Scientist: The target is a winged helix DNA-binding domain-containing protein from Bacteroidota, possibly just one domain of it: MFKDLNPILHSQLRLTIISFLVSNGKSDFNKLKEISNATSGNISVQLKKLEKVNYISITKGFLNNYQHTSIEITKDGIDAFEEYVNAIKQYLK

The starting binder is a nanobody: QVQLVESGGGLVQAEGSLRLSCLVSGDVSSILEMGWYRQAPGKQREFVARIGYGGTIKYADSVRGRFTISKDNSKKTLYLQMGSLQPEDTAVYYCRLVSDDQYWGQGTQVTVSS

Backbone model:
């Protein structure tokens, strides 16, 4: 039986962001933009969607006088990703 | 506006049972997840149980086998049946709903006396 896929994670960009963060725990805005090849505006929108449901935590500050945005995966985000991966396995049959 | 109202808390002796309810009011388009969390005095809020997208159920190790989460979509109500209660289960229990955002109830107190 095919499982429904979590629509928050059923997005190429959001899935890329979450997958990278699960592997690395923590990252920053510029790194996520680099790995996803997405615009700053699009990354910002997707990060807000993930933060609203508590899949990531966002901390803004400065590093060497430049604005720096740190992004970290939460336990909710890790669990949601694992559930998504298990659900997608049903489509590999 | 989405509101979550918990009820069913109270004082109970060890090994006793309680059933918590969480009534969802307001317009919610898609519910991805509903669950229960709890917070004891001086501790961080912790996960208790969840019904995820597609109906997948997960429990914290500390409550597995003693608590049962369920929902009744027709009544827009989430339940937590708590059995074999111990003093360590004393906490404020919160209902959580995830859709396009996350929503929390104001909590219901559960106190388990020894």
């Amino acid at each position: 039986m095919f499982k429904d896929l979590n629509p928050i994670l059923h997005s190429q960009l959001r899935l890329t962001i979450i997958s990278f963060l699960v592997s690395n725990g923590k990252s920053d805005f510029n790194k996520l933009k680099e790995i996803s090849n997405a615009t700053s505006g699009n990354i910002s929108v997707q990060l807000k969607k993930l933060e609203k449901v508590n899949y990531i935590s966002i901390t803004k500050g400065f590093l060497n006088n430049y604005q720096h945005t740190s992004i970290e995966i939460t336990k909710d985000g890790i669990d949601a990703f694992e559930e998504y991966v298990n659900a997608i396995k049903q489509y590999l049959k | 506006q989405v509101q979550l109202v918990e009820s069913g808390g109270g004082l109970v002796q060890a090994e006793g049972s309680l059933r918590l309810s969480c009534l969802v009011s307001g317009d919610v388009s898609s519910i991805l997840e509903m669950g229960w969390y709890r917070q004891a005095p001086g501790k961080q809020r912790e996960f208790v149980a969840r019904i995820g997208y597609g109906g997948t159920i997960k429990y914290a190790d500390s409550v597995r086998g003693r608590f049962t989460i369920s929902k009744d979509n027709s009544k827009k109500t989430l339940y937590l049946q708590m059995g074999s209660l111990q003093p360590e289960d004393t906490a404020v229990y919160y209902c959580r709903l995830v859709s396009d955002d996350q929503y929390w109830g104001q909590g219901t107190q559960v106190t388990v006396s020894s």

Where do they meet?

Colleague: At the target's loop residues Asp4 to Ile8, a patch around Lys52 to Tyr55, and a largely acidic helix face from Lys75 to Glu83. Numbering runs sequentially along each chain. All structures and binding effects here are computed, so they are plausible guesses rather than measurements.

Scientist: Tell me whether p.Gln102Thr, in CDR3, leaves binding better or worse than the starting baseline.

Colleague: Worse, by prediction. The binder's Gln102 makes a backbone-to-backbone hydrogen bond with target Lys52. With threonine, no reliable pose emerges; perhaps its branching disturbs that backbone arrangement.

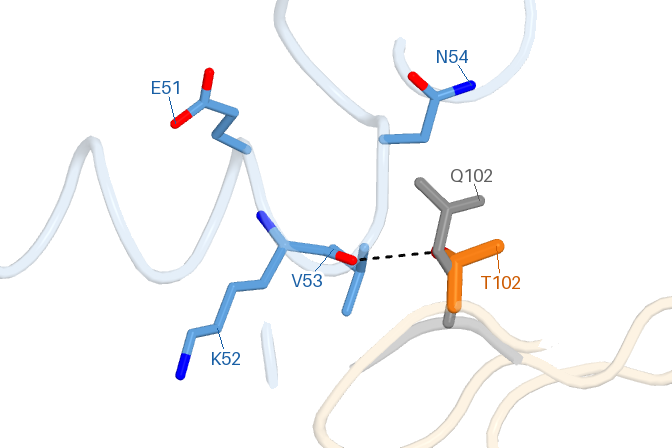
The replacement p.Gln102Thr near target Lys52 and Val53, with the old side chain gray, the new one orange and target residues blue. These views use one predicted model apiece and draw its polar contacts as dashes; the text goes by what most predictions agree on, which may be fewer bonds.

Scientist: How should p.Ser30Val, in CDR1, rank against the baseline?

Colleague: Above it in predicted binding, so it becomes the baseline. Serine has no consistent contact, whereas valine grazes target Pro7, and the binder's Gln102 gains packing against target Asn54. A little extra nonpolar surface may suit the proline ring.

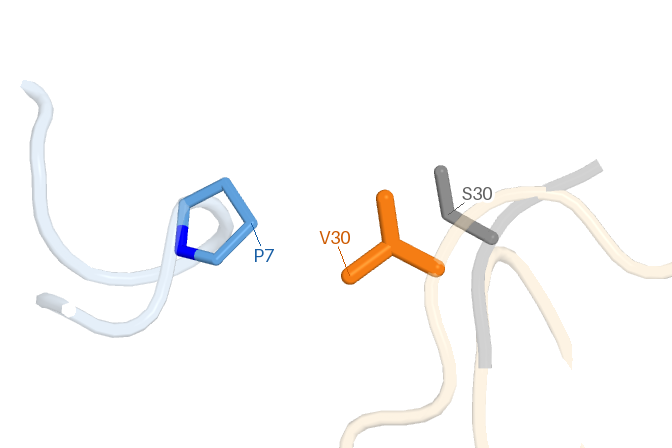
The replacement p.Ser30Val beside target Pro7.

Scientist: What happens to binding with p.Asp101Phe, in CDR3?

Colleague: It is predicted to deteriorate. Asp101 rests against target Lys52 and forms a salt bridge with it. Phenylalanine removes the charge and adds a bulky ring, and the pose becomes uncertain.

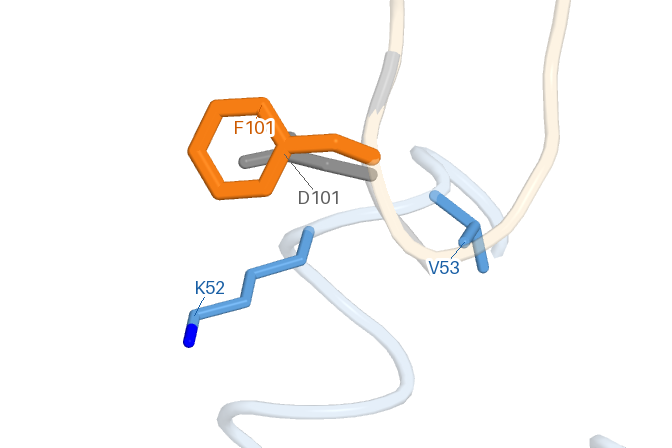
The replacement p.Asp101Phe near target Lys52 and Val53.

Scientist: Does the p.Gln102Glu variant bind more or less avidly?

Colleague: Far less avidly, the prediction says. Gln102 now lies against target Val53 and Asn54, while glutamate gives no dependable pose. Their shapes are nearly identical, so the added charge is the likely problem.

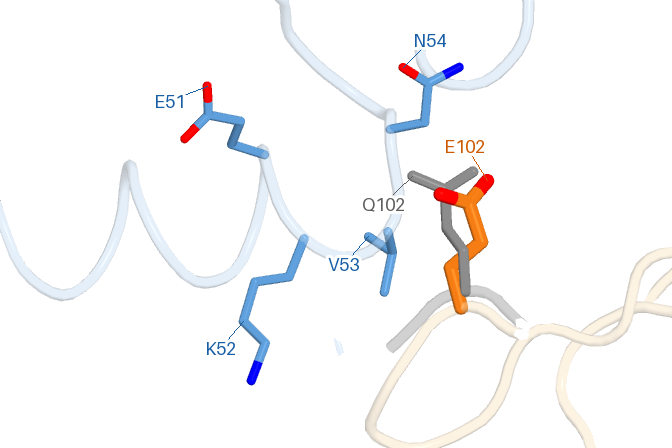
The p.Gln102Glu variant laid onto the earlier design's pose, near target Glu51 to Asn54.

Scientist: With p.Tyr53Phe and p.Lys58Arg together in CDR2, does the binder hold on more tightly?

Colleague: In the prediction, yes, and both enter the baseline. Phe53 keeps tyrosine's packing against target Asp4, Leu5 and Asn6, loses Pro7, and adds a backbone hydrogen bond to Glu83. Arg58 keeps the salt bridge to target Asp79 and adds packing against it and Lys75, despite the latter's like charge. The binder's Glu33 also ends up near target Asp76. Neither replacement can be credited separately.

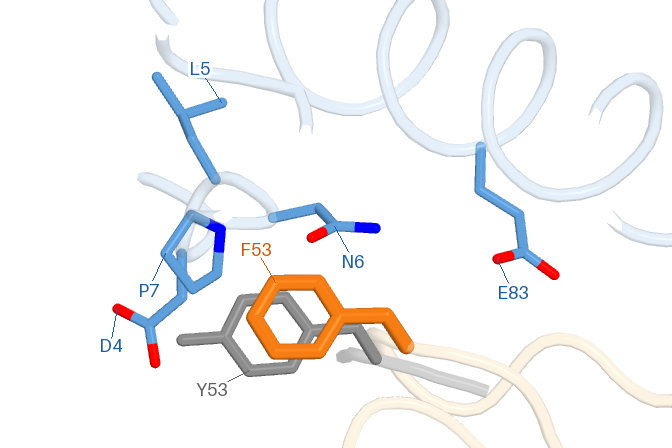
The replacement p.Tyr53Phe with target Asp4 to Pro7 and Glu83.

Scientist: Does p.Gly52Lys, also in CDR2, push affinity up or down?

Colleague: Predicted affinity goes sharply down. Gly52 only brushes target Glu83. Lysine might seem a natural partner for that acid, yet no convincing pose appears. Possibly its charged tip cannot be accommodated here.

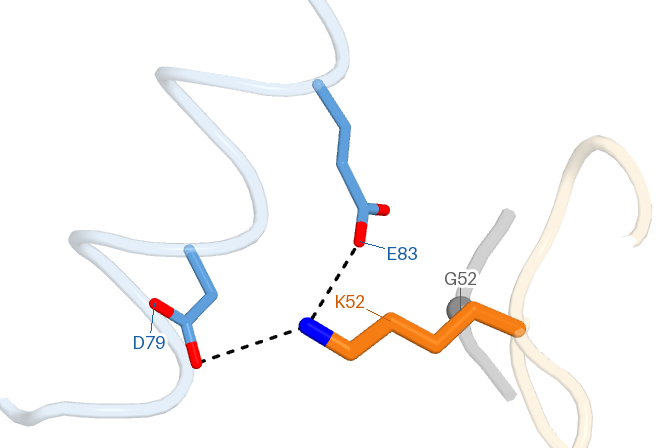
The replacement p.Gly52Lys near target Asp79 and Glu83.

Scientist: Is binding better or worse with p.Phe53Val?

Colleague: It is computed to be worse, with no trustworthy pose. The binder's phenylalanine lies along target Asp4, Leu5 and Asn6, and valine is probably too short to cover that stretch.

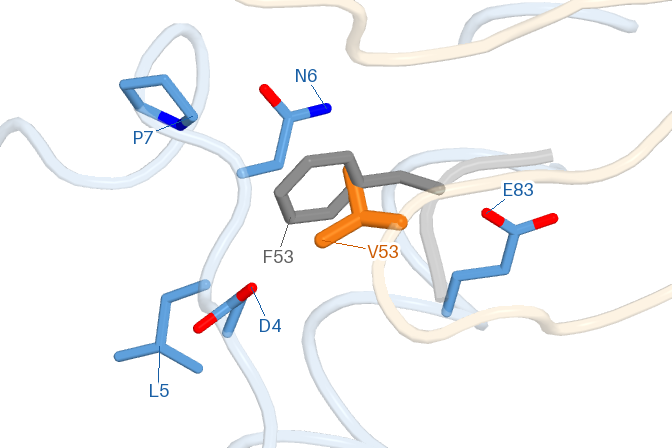
The replacement p.Phe53Val with target Asp4 to Pro7 and Glu83.

Scientist: Where does p.Leu32Gly, in CDR1, combined with p.Gly52Ile rank?

Colleague: Far below the baseline in predicted binding, and the pose is unresolved. Glycine removes the side chain covering target Pro7 and Ile8, while isoleucine adds branched bulk near target Glu83. Either or both could be responsible.

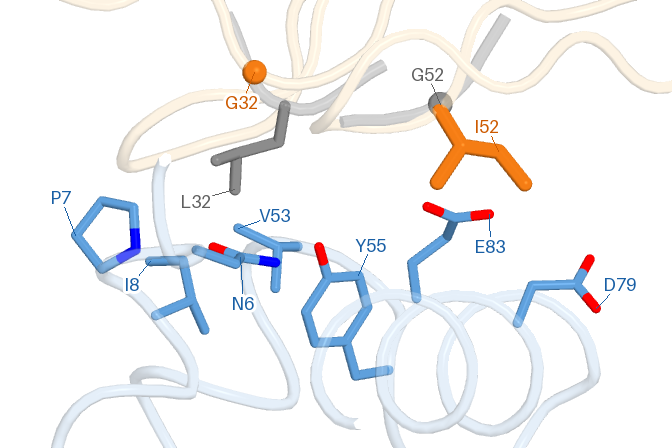
The replacements p.Leu32Gly and p.Gly52Ile with target Pro7, Ile8, Asp79 and Glu83.

Scientist: What does p.Thr56Arg, in CDR2, do to binding?

Colleague: Modelled binding weakens. Both threonine and arginine sit against target Glu83, and the new charge yields no salt bridge. The contacts don't explain the decline.

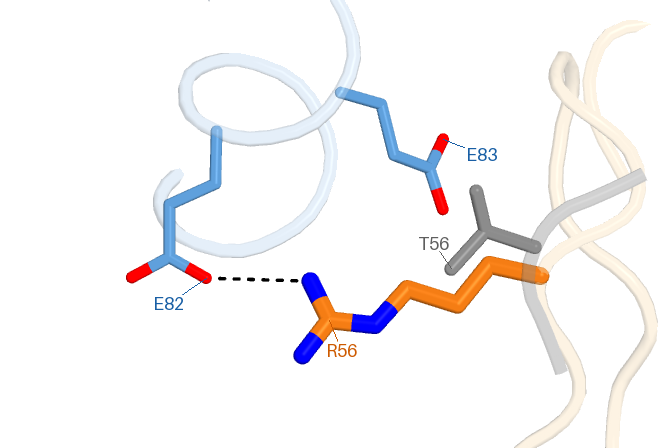
The replacement p.Thr56Arg near target Glu82 and Glu83.

Scientist: Is the p.Leu32Ile variant more or less avid?

Colleague: About equally avid, by prediction, so leucine stays. Packing shifts from target Pro7 and Ile8 to Asn6 and Pro7. The binder's Arg58 gains salt bridges to target Glu82 and Glu83, and its Arg50 packs against Asp79, but its Gln102 loses Val53 and Asn54. These changes may cancel out.

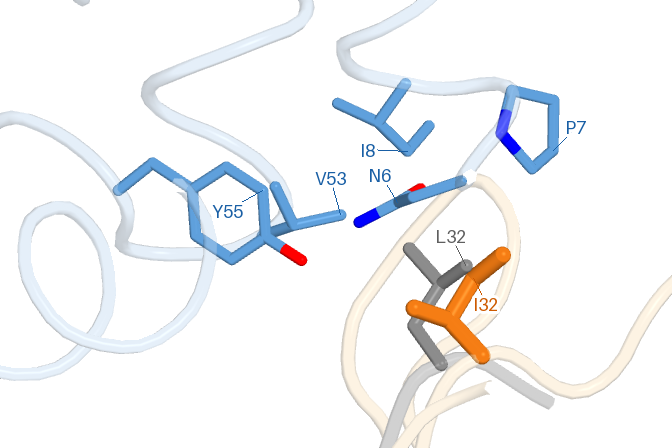
The replacement p.Leu32Ile beside target Asn6, Pro7 and Ile8.

Scientist: Does p.Asp101Thr tighten the grip?

Colleague: Seemingly not; the predicted grip stays similar, and aspartate remains. Threonine gives up the salt bridge and only skims target Lys52 and Val53. That suggests the bridge is dispensable, and that phenylalanine's trouble is more its bulk.

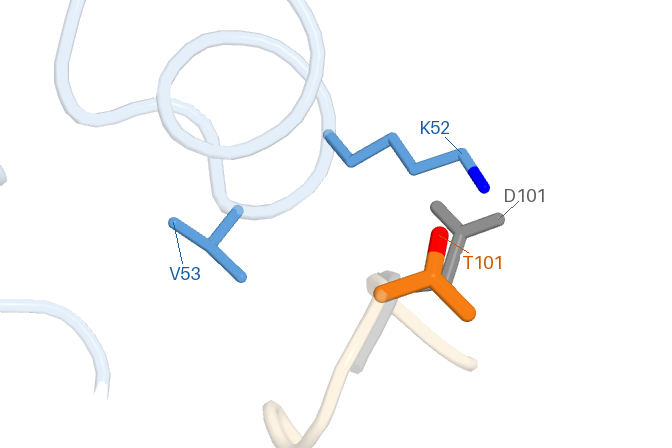
The replacement p.Asp101Thr near target Lys52 and Val53.

Scientist: Which way does p.Phe53Pro move affinity?

Colleague: Down, as computed. Proline gives up the packing along target Asp4 to Asn6 and, lacking a backbone NH, merely grazes Glu83. The binder's Arg96 gains a hydrogen bond to the backbone of target Val53, but its Gln102 loses Asn54. As with valine, the missing aromatic ring probably matters.

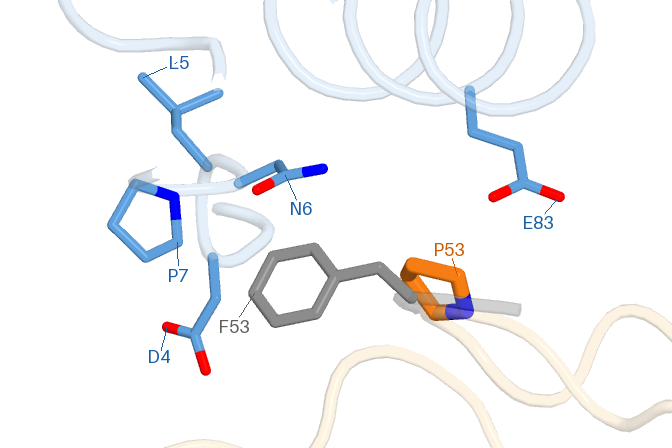
The replacement p.Phe53Pro with target Asp4 to Pro7 and Glu83.

Scientist: Tell me whether p.Gln102Tyr leaves binding better or worse.

Colleague: Much worse, in the prediction. Glutamine's fit against target Val53 and Asn54 gives way to an uncertain pose. Taken with threonine and glutamate, this suggests a need for a slender, neutral side chain.

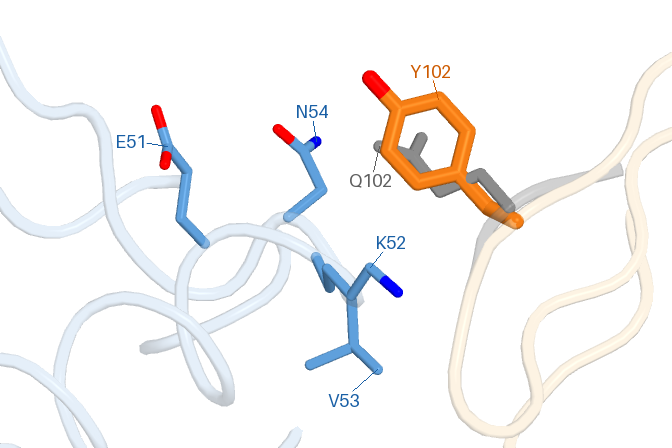
The replacement p.Gln102Tyr near target Glu51 to Asn54.

Scientist: How should p.Gly52Leu, alone, be ranked?

Colleague: Above the baseline in predicted binding, and it is carried forward. Where glycine hardly reaches target Glu83, leucine packs against both Asp79 and Glu83. The binder's Gly54 and Gly55 gain backbone hydrogen bonds to Glu83, and its Leu32 reaches target Val53. So there is room, apparently for a neutral side chain lying against the acids' carbon atoms. Isoleucine's result may reflect its different branching or the accompanying loss of Leu32.

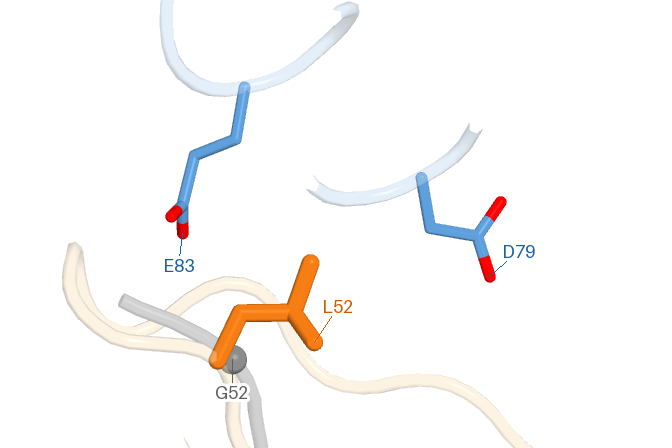
The replacement p.Gly52Leu near target Asp79 and Glu83.

Scientist: What happens to binding with p.Gly55Tyr, in the same loop?

Colleague: It is expected to deteriorate. The backbone hydrogen bond to target Glu83 survives, and the ring adds no contact. The contacts leave the loss unexplained, though this turn may need glycine's flexibility.

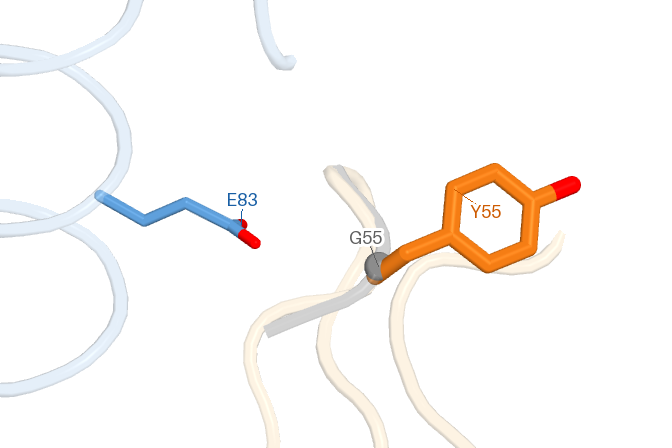
The replacement p.Gly55Tyr beside target Glu83.

Scientist: Does p.Arg50Tyr, in CDR2, make the binder more or less avid?

Colleague: More avid, by prediction, giving a new baseline. Arginine forms salt bridges with target Asp76 and Asp79. Tyrosine instead packs against both and hydrogen-bonds to them and to Lys75, while the binder's framework Phe47 gains packing against that lysine. A neutral hydroxyl, able to donate and accept hydrogen bonds, may suit these mixed charges better.

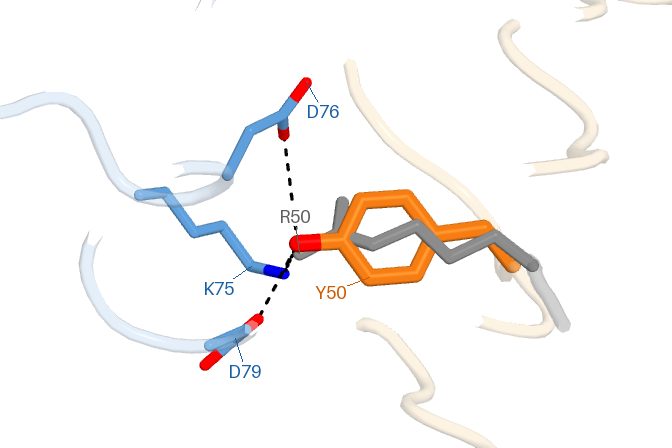
The replacement p.Arg50Tyr with target Lys75, Asp76 and Asp79.

Scientist: Does p.Glu33Ala, in CDR1, make it hold on more tightly?

Colleague: Yes, according to the prediction, and alanine is kept. The binder's Glu33 sits near the like-charged target Asp76, whereas alanine makes no lasting contact. Relief of repulsion is the likely reason, even though the binder's Gln102 loses a hydrogen bond to the backbone of target Lys52.

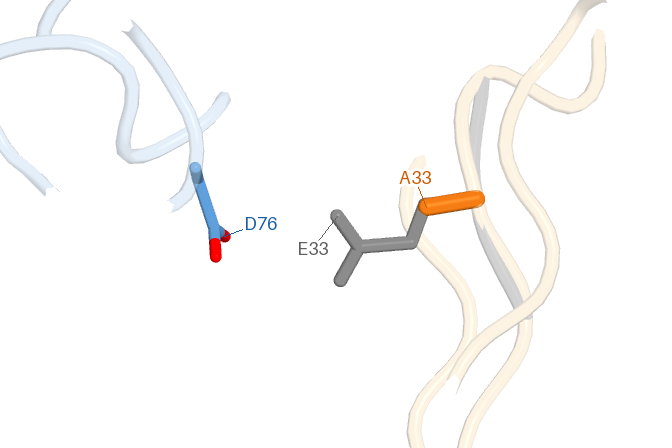
The replacement p.Glu33Ala near target Asp76.

Scientist: Which design comes out best overall?

Colleague: The one carrying p.Ser30Val, p.Glu33Ala, p.Arg50Tyr, p.Gly52Leu, p.Tyr53Phe and p.Lys58Arg. Its predicted binding is far better than the start's, with a confidently modelled interface: QVQLVESGGGLVQAEGSLRLSCLVSGDVSVILAMGWYRQAPGKQREFVAYILFGGTIRYADSVRGRFTISKDNSKKTLYLQMGSLQPEDTAVYYCRLVSDDQYWGQGTQVTVSS

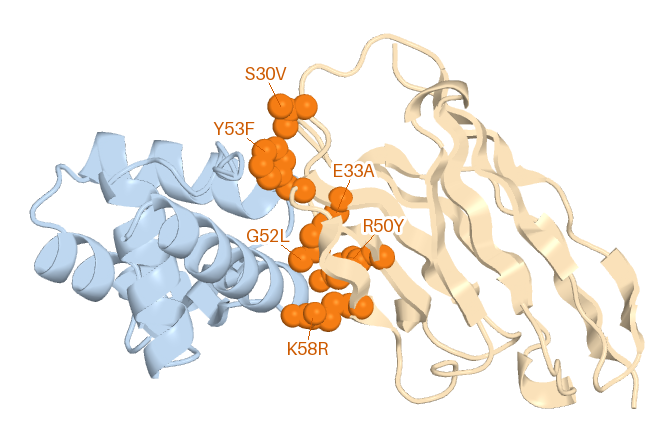
The whole final complex, with the target pale blue, the binder pale orange and side chains that differ from the start as orange spheres.

Scientist: So what does this target want from a binder?

Colleague: Against the target's Asp4 to Ile8 loop, the predictions favor nonpolar cover: the binder's Val30, leucine or isoleucine at 32, and an aromatic ring at 53.

Along the acidic helix, they favor the binder's Tyr50 and Leu52 for packing, with Gly54, Gly55 and Thr56 hydrogen-bonding to target Glu83. The binder's Arg58 bridges to target Asp79 and Glu82, and its Arg96 to Asp76, though neither is tested alone. Around target Lys52 to Asn54, the binder's Val98 supplies packing, and the predictions favor a small polar residue at 101 and glutamine at 102.

They disfavor an acid at binder position 33, valine or proline at 53, and aromatic bulk at 55, 101 or 102. They also argue against adding positive charge just because the helix is acidic: Lys52 and Arg56 on the binder both lower predicted binding, and tyrosine outperforms arginine at 50.